Interviewer: What surface does this nanobody cover on tubulin-specific chaperone A from Debaryomycetaceae?

Designer: A helical face mixing charged and hydrophobic side chains. All structures and outcomes here are computed, with none confirmed by experiment.

Interviewer: Both chains are numbered sequentially, without antibody numbering.

The target is MGPSPLQIKVNALKRLIKEEKLSKQEVAEQEQHINQMKANNADEYELKKQIQVLEESQRMVPEVTKKVAEYRQALKEFLDSYKGDEDVTEAKELL

The starting binder is DVQLQASGGGSVQAGGSLRLSCVASQNISDLDSMGWYRQVPGSQRERVALILGDLALYAGSVEGRFTISRDNAKNSIYLQMNNLKPEDSAVYYCRAYKSEIYWGQGTQVTVSS

In silico complex, binder last:
């Protein structure tokens, strides 16, 4: 038996929430690295290259957050019309 | 524990194409996400592409040129890289996430002018 439509939506949203957390952690680690470079008087050219890497990672976070919001809304709409007998507790906790 | 083996790197001229492969030691349908990162010497790894189930996300610098895909039967993900540019030259790493992050060995991509 494959996953139900409810399970598919719940699992997809859970994966996105986990990836959003990882994306934010990556930005924080890169910010900390840049702060260490500044404290160690790193070369200006090398510092600018690291800031460019950080900026790409920073742009990715809002894109993941937007997907989380889209999938959360889709789950909410699915639950509003859901008439099945599956336990919806976990799904509701994600809203 | 997830082991990842990346392959498919090589040297190409600008405008060329390469296809990277990454094979996982576990069923990839059990993983939360997989993706590709790249790294040049002296910099941290930067995210290139992610795949979460059927959803693919791309860095802006590669969108429209790179395509990530998965094949559950082969426990593999792929990165089709088209219209390659010299700035795409890097070591490419496969990443998987399940409770913690796992990295593959890198595969070198070199794009010459």
């Amino acid at each position: 038996m494959g996953p139900s439509p409810l399970q598919i939506k719940v699992n997809a949203l859970k994966r996105l929430i986990k990836e959003e957390k990882l994306s934010k952690q990556e930005v924080a680690e890169q910010e900390q690295h840049i702060n260490q470079m500044k404290a160690n008087n790193a070369d200006e050219y090398e510092l600018k290259k690291q800031i460019q890497v950080l900026e790409e990672s920073q742009r990715m976070v809002p894109e993941v957050t937007k997907k989380v919001a889209e999938y959360r809304q889709a789950l909410k709409e699915f639950l509003d019309s859901y008439k099945g007998d599956e336990d919806v507790t976990e799904a509701k906790e994600l809203l | 524990d997830v082991q990842l083996q990346a392959s498919g790197g090589g040297s190409v001229q600008a405008g060329g194409s390469l296809r990277l492969s990454c094979v996982a030691s576990q069923n990839i349908s059990d993983l939360d996400s997989m993706g590709w990162y790249r790294q040049v010497p002296g910099s941290q790894r930067e995210r290139v592409a992610l795949i979460l189930g059927d959803l693919a996300l791309y860095a802006g610098s590669v969108e429209g040129r790179f395509t990530i895909s998965r094949d559950n039967a082969k426990n593999s993900i792929y990165l089709q890289m088209n219209n390659l540019k010299p700035e795409d030259s890097a070591v490419y790493y496969c990443r998987a996430y399940k409770s913690e992050i796992y990295w593959g060995q890198g595969t070198q991509v070199t794009v010459s002018s």

Characterise the predicted outcome of Leu57→Phe/Ser99→Arg. In CDR2, Leu57 grazes target Met60, Val64 and Lys67; in CDR3, Ser99 has no stable contact.

Designer: Improved predicted binding, so this becomes the incumbent, the design to build on. Phe57 lies against target Leu16, Glu63, Val64 and Lys67. Arg99 finds no partner, so the ring probably helps by filling that patch.

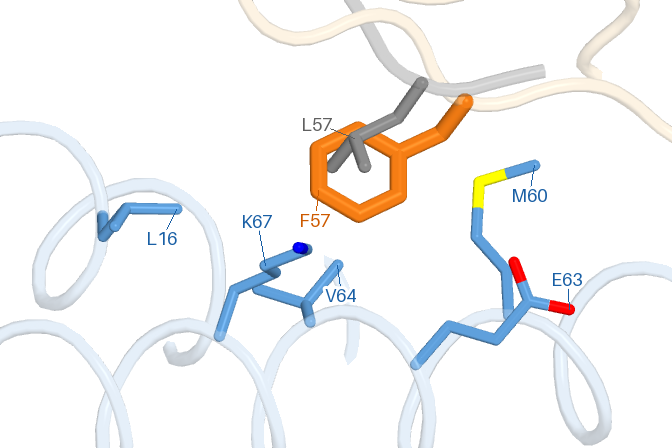
Leu57→Phe near target Leu16, Glu63, Val64 and Lys67, with the old side chain gray, the new orange and the target blue. Only one of the repeated predictions is pictured each time, with dashes for its possible hydrogen bonds; the text follows the consensus of the predictions, so the two can differ.

Interviewer: Tyr58 hydrogen-bonds to target Arg59's backbone or side chain through a main-chain link, and Glu100 is unengaged. If I introduce Tyr58→Leu/Glu100→Arg, does predicted binding go down?

Designer: Yes, sharply. That bond disappears, as does binder Ser61's to target Glu56, while Arg100 only brushes target His33. Either mutation could be responsible.

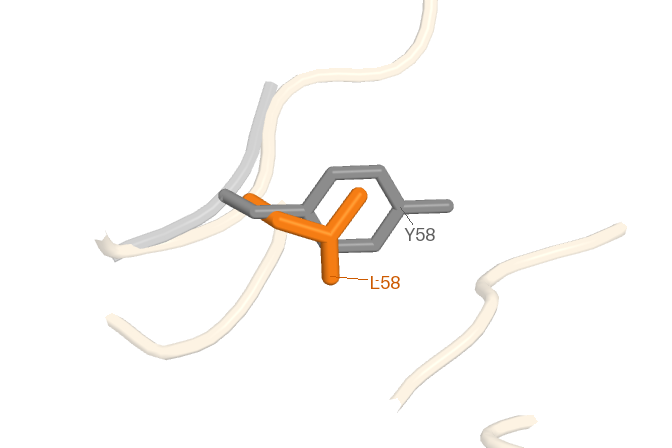
Tyr58→Leu, with no target residue close enough to draw.

Interviewer: Does Asp30→Glu/Leu31→Ile/Tyr58→Glu strengthen predicted binding? CDR1's Asp30 and Leu31 skim target Arg15, and Tyr58 has its backbone bond.

Designer: No, it gets much weaker. Ile31 still skims Arg15, but neither glutamate holds a contact, and binder Phe57 leaves target Val64. That lost packing may contribute.

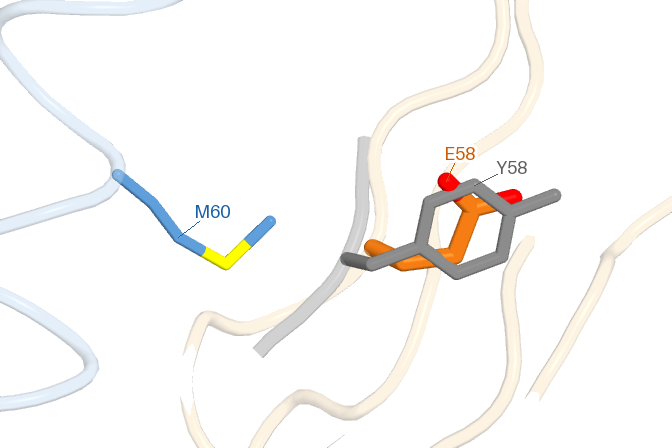
Tyr58→Glu near target Met60.

Interviewer: Leu50 rests on target Glu19, and Leu52 on Arg15, Leu16 and Glu19. Does Leu50→His/Leu52→Met give better predicted affinity than the incumbent?

Designer: No, poorer. His50 hydrogen-bonds to Glu19, but Met52 loses Arg15, and so does binder Asp32's salt bridge. Those losses may outweigh the new bond.

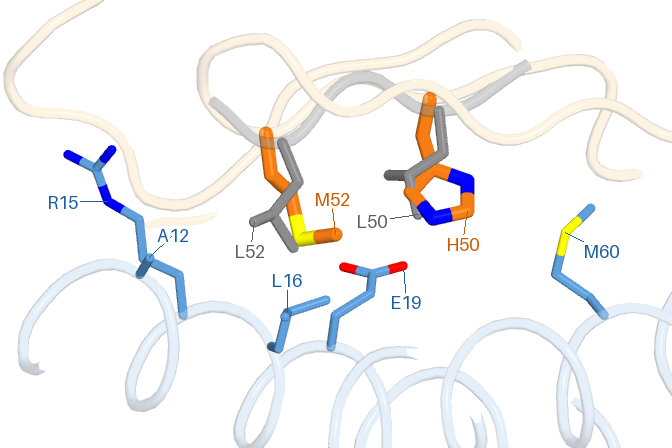
Leu50→His/Leu52→Met near target Arg15, Leu16, Glu19 and Met60.

Interviewer: Characterise Ser29→Asp/Leu31→Tyr. Ser29 has a backbone hydrogen bond with target Arg15, which Leu31 touches lightly.

Designer: Badly impaired binding is predicted. Tyr31 reaches target Pro3 and Asn11 and bonds to Arg15, but Asp29 disengages and binder Asp32 loses its salt bridge to target Lys18. CDR1 seems to trade away a valuable contact.

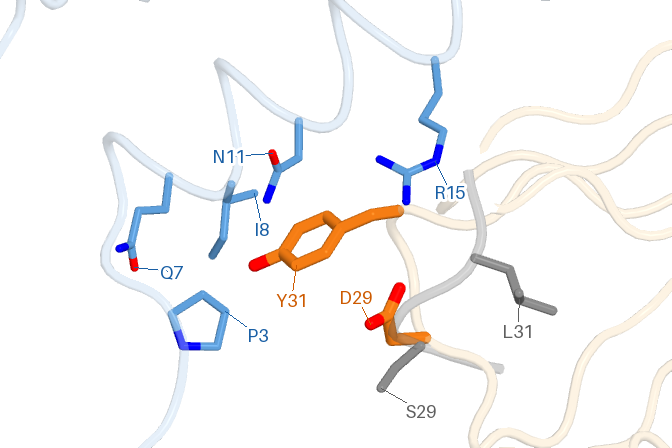
Ser29→Asp/Leu31→Tyr near target Pro3, Asn11 and Arg15.

Interviewer: Ser29 and Tyr58 have their backbone bonds, and Leu52 covers target Arg15, Leu16 and Glu19. With Ser29→Phe/Leu52→Val/Tyr58→Leu, does predicted binding drop?

Designer: No, it rises, and this becomes the incumbent. Phe29 keeps its bond, Val52 keeps the same partners, and Leu58 just grazes target Met60. Compact valine may fit better, though no mutation is isolated. Evidently Tyr58's bond is dispensable here.

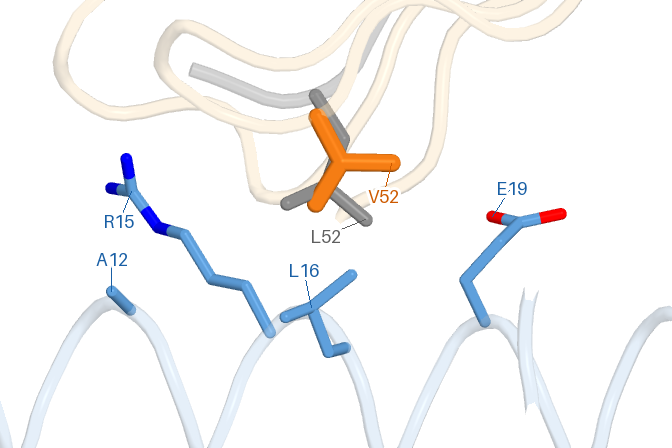
Leu52→Val near target Arg15, Leu16 and Glu19.

Interviewer: Does Asp32→Tyr/Val52→Tyr strengthen modelled binding? Asp32 forms salt bridges with target Arg15 and Lys18, and Val52 meets Arg15, Leu16 and Glu19.

Designer: No, it is far weaker, with no reliable placement of the binder. Lost charge and added bulk are both plausible causes.

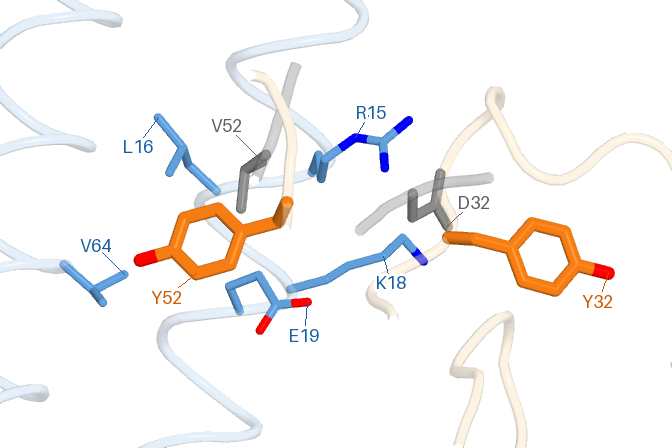
Asp32→Tyr/Val52→Tyr near target Arg15, Leu16, Lys18 and Glu19.

Interviewer: Does Phe29→Leu/Val52→Lys give better predicted affinity? Phe29 has the backbone bond to target Arg15, and Val52 sits against Arg15, Leu16 and Glu19.

Designer: No, much poorer, and the docking is again uncertain. A long, positive lysine may suit neither Arg15 nor hydrophobic Leu16.

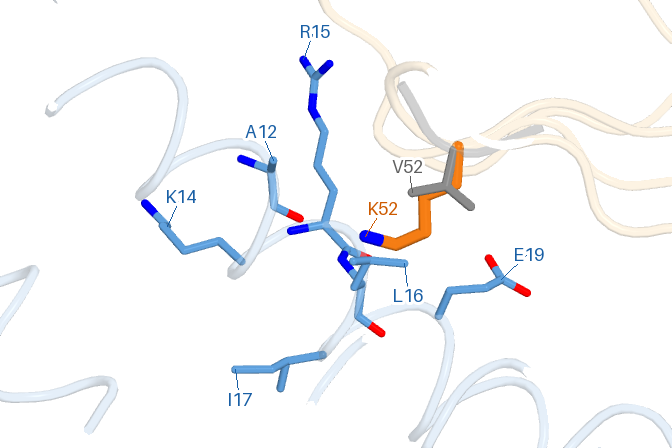
Val52→Lys, overlaid on the incumbent's pose, near target Arg15, Leu16 and Glu19.

Interviewer: Characterise Leu50→Asp/Tyr97→Arg. Leu50 touches target Glu19, and CDR3's Tyr97 lies on target Lys18 and Leu22.

Designer: Severely impaired predicted binding. Arg97 gains a salt bridge to Glu19 but sits near positive Lys18, while Asp50 faces negative Glu19. Binder Ser33 also loses its bond to Glu19. Repulsion probably dominates.

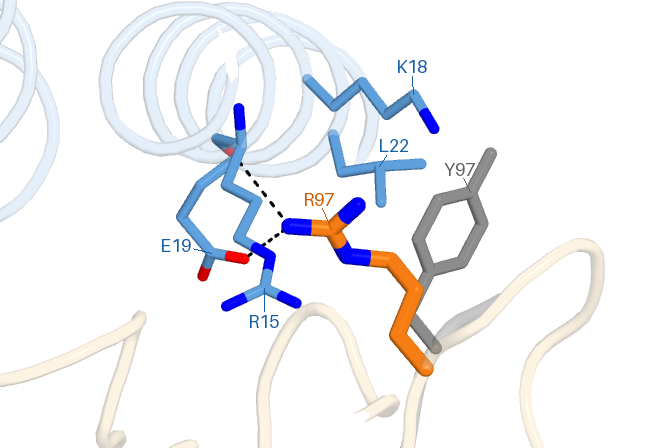
Tyr97→Arg near target Arg15, Lys18, Glu19 and Leu22.

Interviewer: Arg95 forms a salt bridge with target Glu19, and Tyr97 covers Lys18 and Leu22. If I introduce Arg95→Lys/Tyr97→Phe, does predicted binding fall?

Designer: No, it holds about steady, and the incumbent stays. Phe97 keeps the packing, suggesting the hydroxyl is optional. Lys95 loses the bridge at surprisingly little apparent cost.

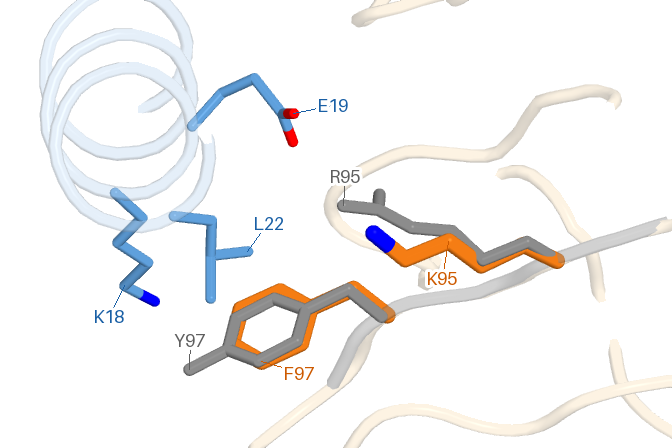
Arg95→Lys/Tyr97→Phe near target Lys18, Glu19 and Leu22.

Interviewer: Does Asp32→Met/Leu58→His strengthen predicted binding? Asp32 pairs with target Arg15 and Lys18, while Leu58 grazes target Met60.

Designer: No, it weakens. His58 stays peripheral, and Met32 touches Arg15 but cannot form salt bridges, the likelier cause.

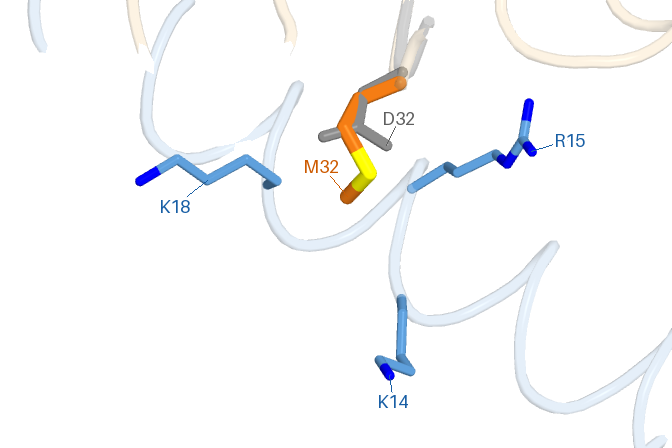
Asp32→Met near target Lys14, Arg15 and Lys18.

Interviewer: Leu31 now has a backbone bond with target Arg15, and Ala59 skims target Glu56 and Met60. Does Leu31→Glu/Ala59→Phe give better predicted affinity?

Designer: No, far poorer, with no dependable binding arrangement. Phe59 might crowd the helix, but there are no contacts to confirm that.

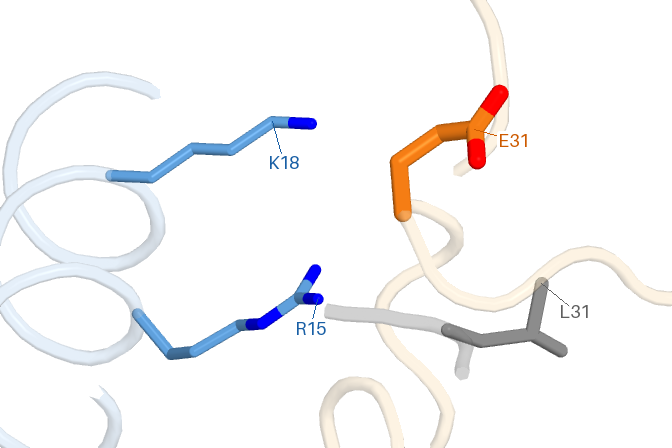
Leu31→Glu near target Arg15 and Lys18.

Interviewer: Characterise Leu31→Ile/Leu50→Val. Leu31 has that bond to target Arg15, and Leu50 leans on target Glu19.

Designer: Improved predicted binding, making a new incumbent. Val50 still meets Glu19, Ile31 only brushes Arg15, and binder Arg47 loses a hydrogen bond to target Ser23. These contacts don't explain the gain.

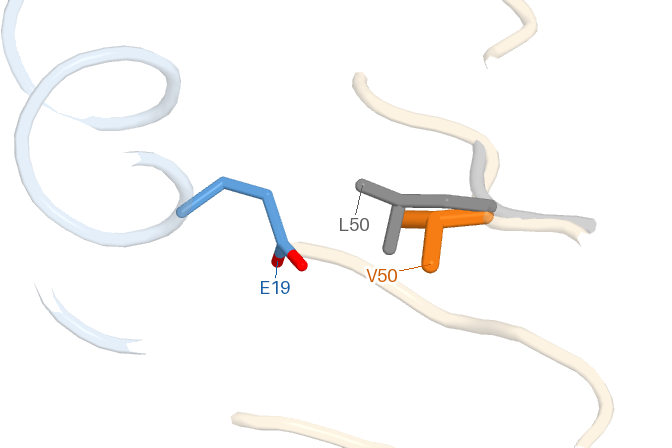
Leu50→Val near target Glu19.

Interviewer: Asp32 bridges to target Arg15 and Lys18, and Leu55 nestles against target Leu16, Lys67 and Tyr71. Does predicted binding go down with Asp32→Ala/Leu55→Tyr?

Designer: Yes, steeply. Ala32 forms no salt bridges, and Tyr55 retains only Lys67. Both charge pairing and hydrophobic fit probably suffer.

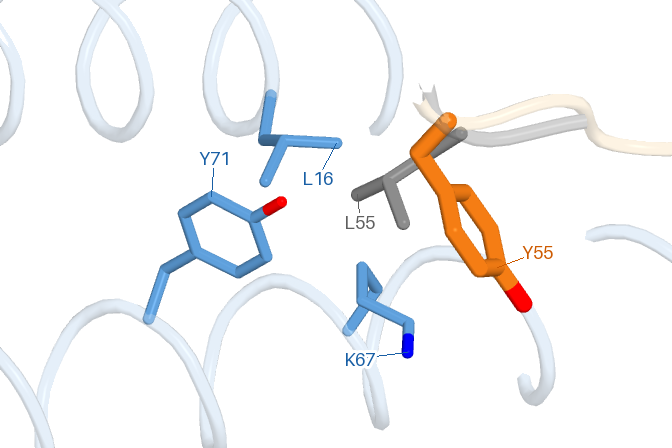
Leu55→Tyr near target Leu16, Lys67 and Tyr71.

Interviewer: Does Ile31→Trp/Asp32→Glu strengthen modelled binding? Ile31 brushes target Arg15, and Asp32 pairs with Arg15 and Lys18.

Designer: No, it gets much weaker. Trp31 adds no real packing, Glu32 loses the bridges despite its charge, and binder Phe29 loses its bond. Aspartate's shorter reach may matter, or tryptophan may displace the loop.

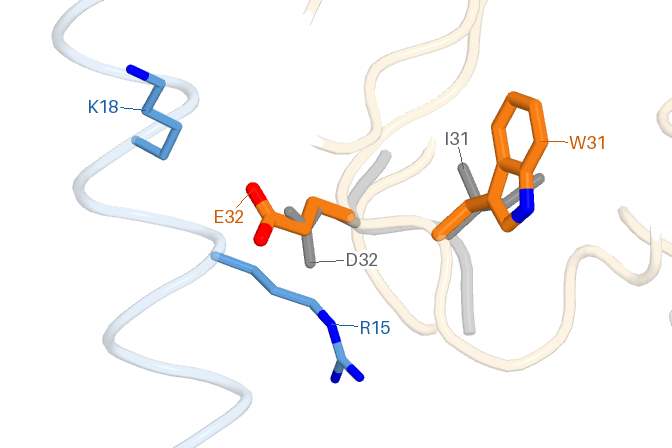
Ile31→Trp/Asp32→Glu near target Arg15 and Lys18.

Interviewer: Does Asp32→Trp/Val52→Trp beat the incumbent's predicted affinity? Both current residues touch target Arg15, with Asp32 also reaching Lys18, and Val52 Leu16 and Glu19.

Designer: No, it falls far short, and no trustworthy pose emerges. As with the tyrosines, bulk and lost charge are the suspects.

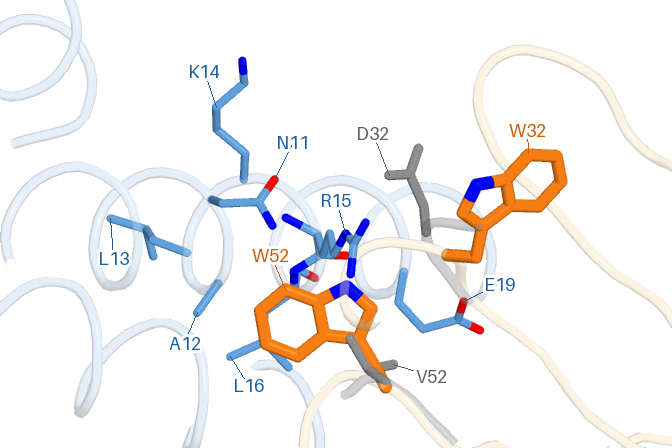
Asp32→Trp/Val52→Trp, overlaid on the incumbent's pose, near target Arg15, Leu16 and Glu19.

Interviewer: Characterise Phe29→Gly/Leu58→Glu. Phe29 has its backbone bond to target Arg15, and Leu58 skims target Met60.

Designer: Essentially unchanged predicted binding, so the incumbent stays. Gly29 keeps the bond, which needs no side chain, and Glu58 stays marginal. Neither side chain seems to contribute much.

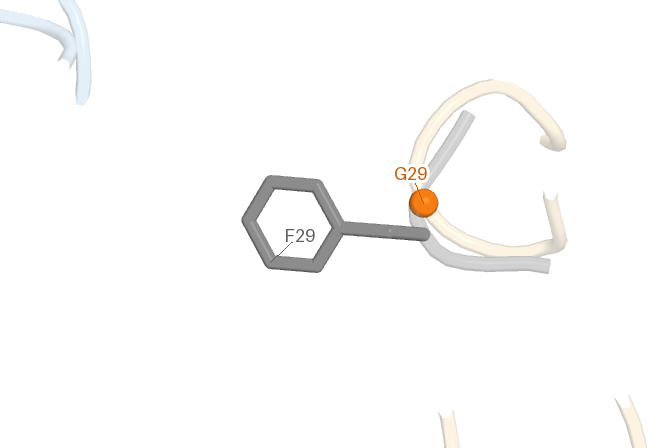
Phe29→Gly, with no target residue near enough to show.

Interviewer: Phe57 covers target Leu16, Glu63, Val64 and Lys67. Tyr97 and Ile101 share target Leu22, and Tyr97 also touches Lys18. With Phe57→Leu/Tyr97→Leu/Ile101→Phe, does predicted binding drop?

Designer: Yes, heavily. Phe101 keeps Leu22, but Leu57 makes only glancing contacts and Leu97 loses Lys18. The rings at 57 and 97 probably cover surface that leucine cannot.

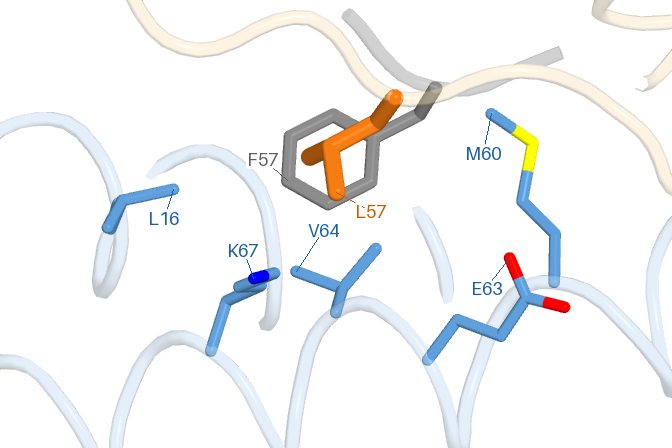
Phe57→Leu near target Leu16, Glu63, Val64 and Lys67.

Interviewer: Does Val52→Met/Leu58→Ile strengthen predicted binding? Val52 contacts target Arg15, Leu16 and Glu19, and Leu58 grazes target Met60.

Designer: No, it is much weaker. Both keep their partners, but binder Asp32 loses its bridge to Arg15, as in the earlier Met52 variant. Methionine may disturb that arginine.

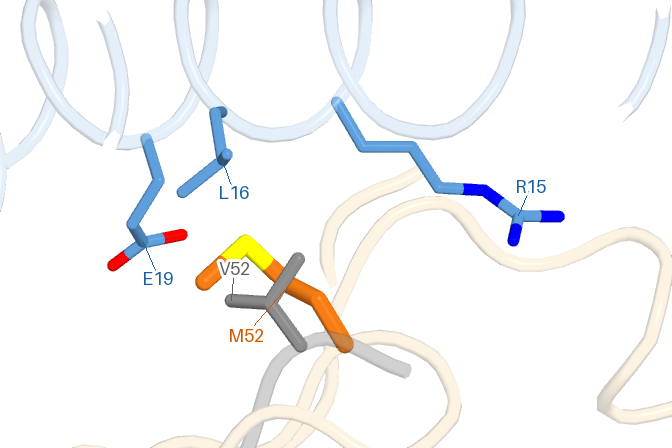
Val52→Met near target Arg15, Leu16 and Glu19.

Interviewer: Which design is best overall?

Designer: The one carrying Ser29→Phe/Leu31→Ile/Leu50→Val/Leu52→Val/Leu57→Phe/Tyr58→Leu/Ser99→Arg. It is predicted to bind far better than the start, with a confidently modelled interface.

Its sequence is DVQLQASGGGSVQAGGSLRLSCVASQNIFDIDSMGWYRQVPGSQRERVAVIVGDLAFLAGSVEGRFTISRDNAKNSIYLQMNNLKPEDSAVYYCRAYKREIYWGQGTQVTVSS

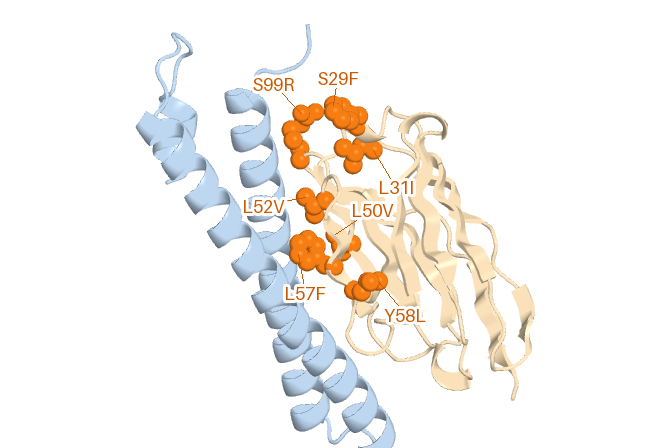
The final complex, with the target pale blue, the binder pale orange and the mutated side chains as orange spheres.

Interviewer: What does this target want from a binder?

Designer: Since mutations came in groups, these are inferences. The predictions favor aspartate at binder position 32, facing target Arg15 and Lys18, and compact hydrophobic residues at 50 and 52 beside target Glu19. They favor leucine at 55 and phenylalanine at 57 over target Leu16 and Lys67, and an aromatic ring at 97 across target Lys18 and Leu22. In the framework, binder Tyr37 and Arg47 engage target Glu26, with Arg47 also pairing with Glu19, though neither was varied. Binder positions 29 and 58 look more tolerant.

The predictions argue against replacing binder Asp32, putting long or bulky side chains at 52, placing like charges beside target Lys18 or Glu19, and gaining new contacts at the expense of Asp32's salt bridges.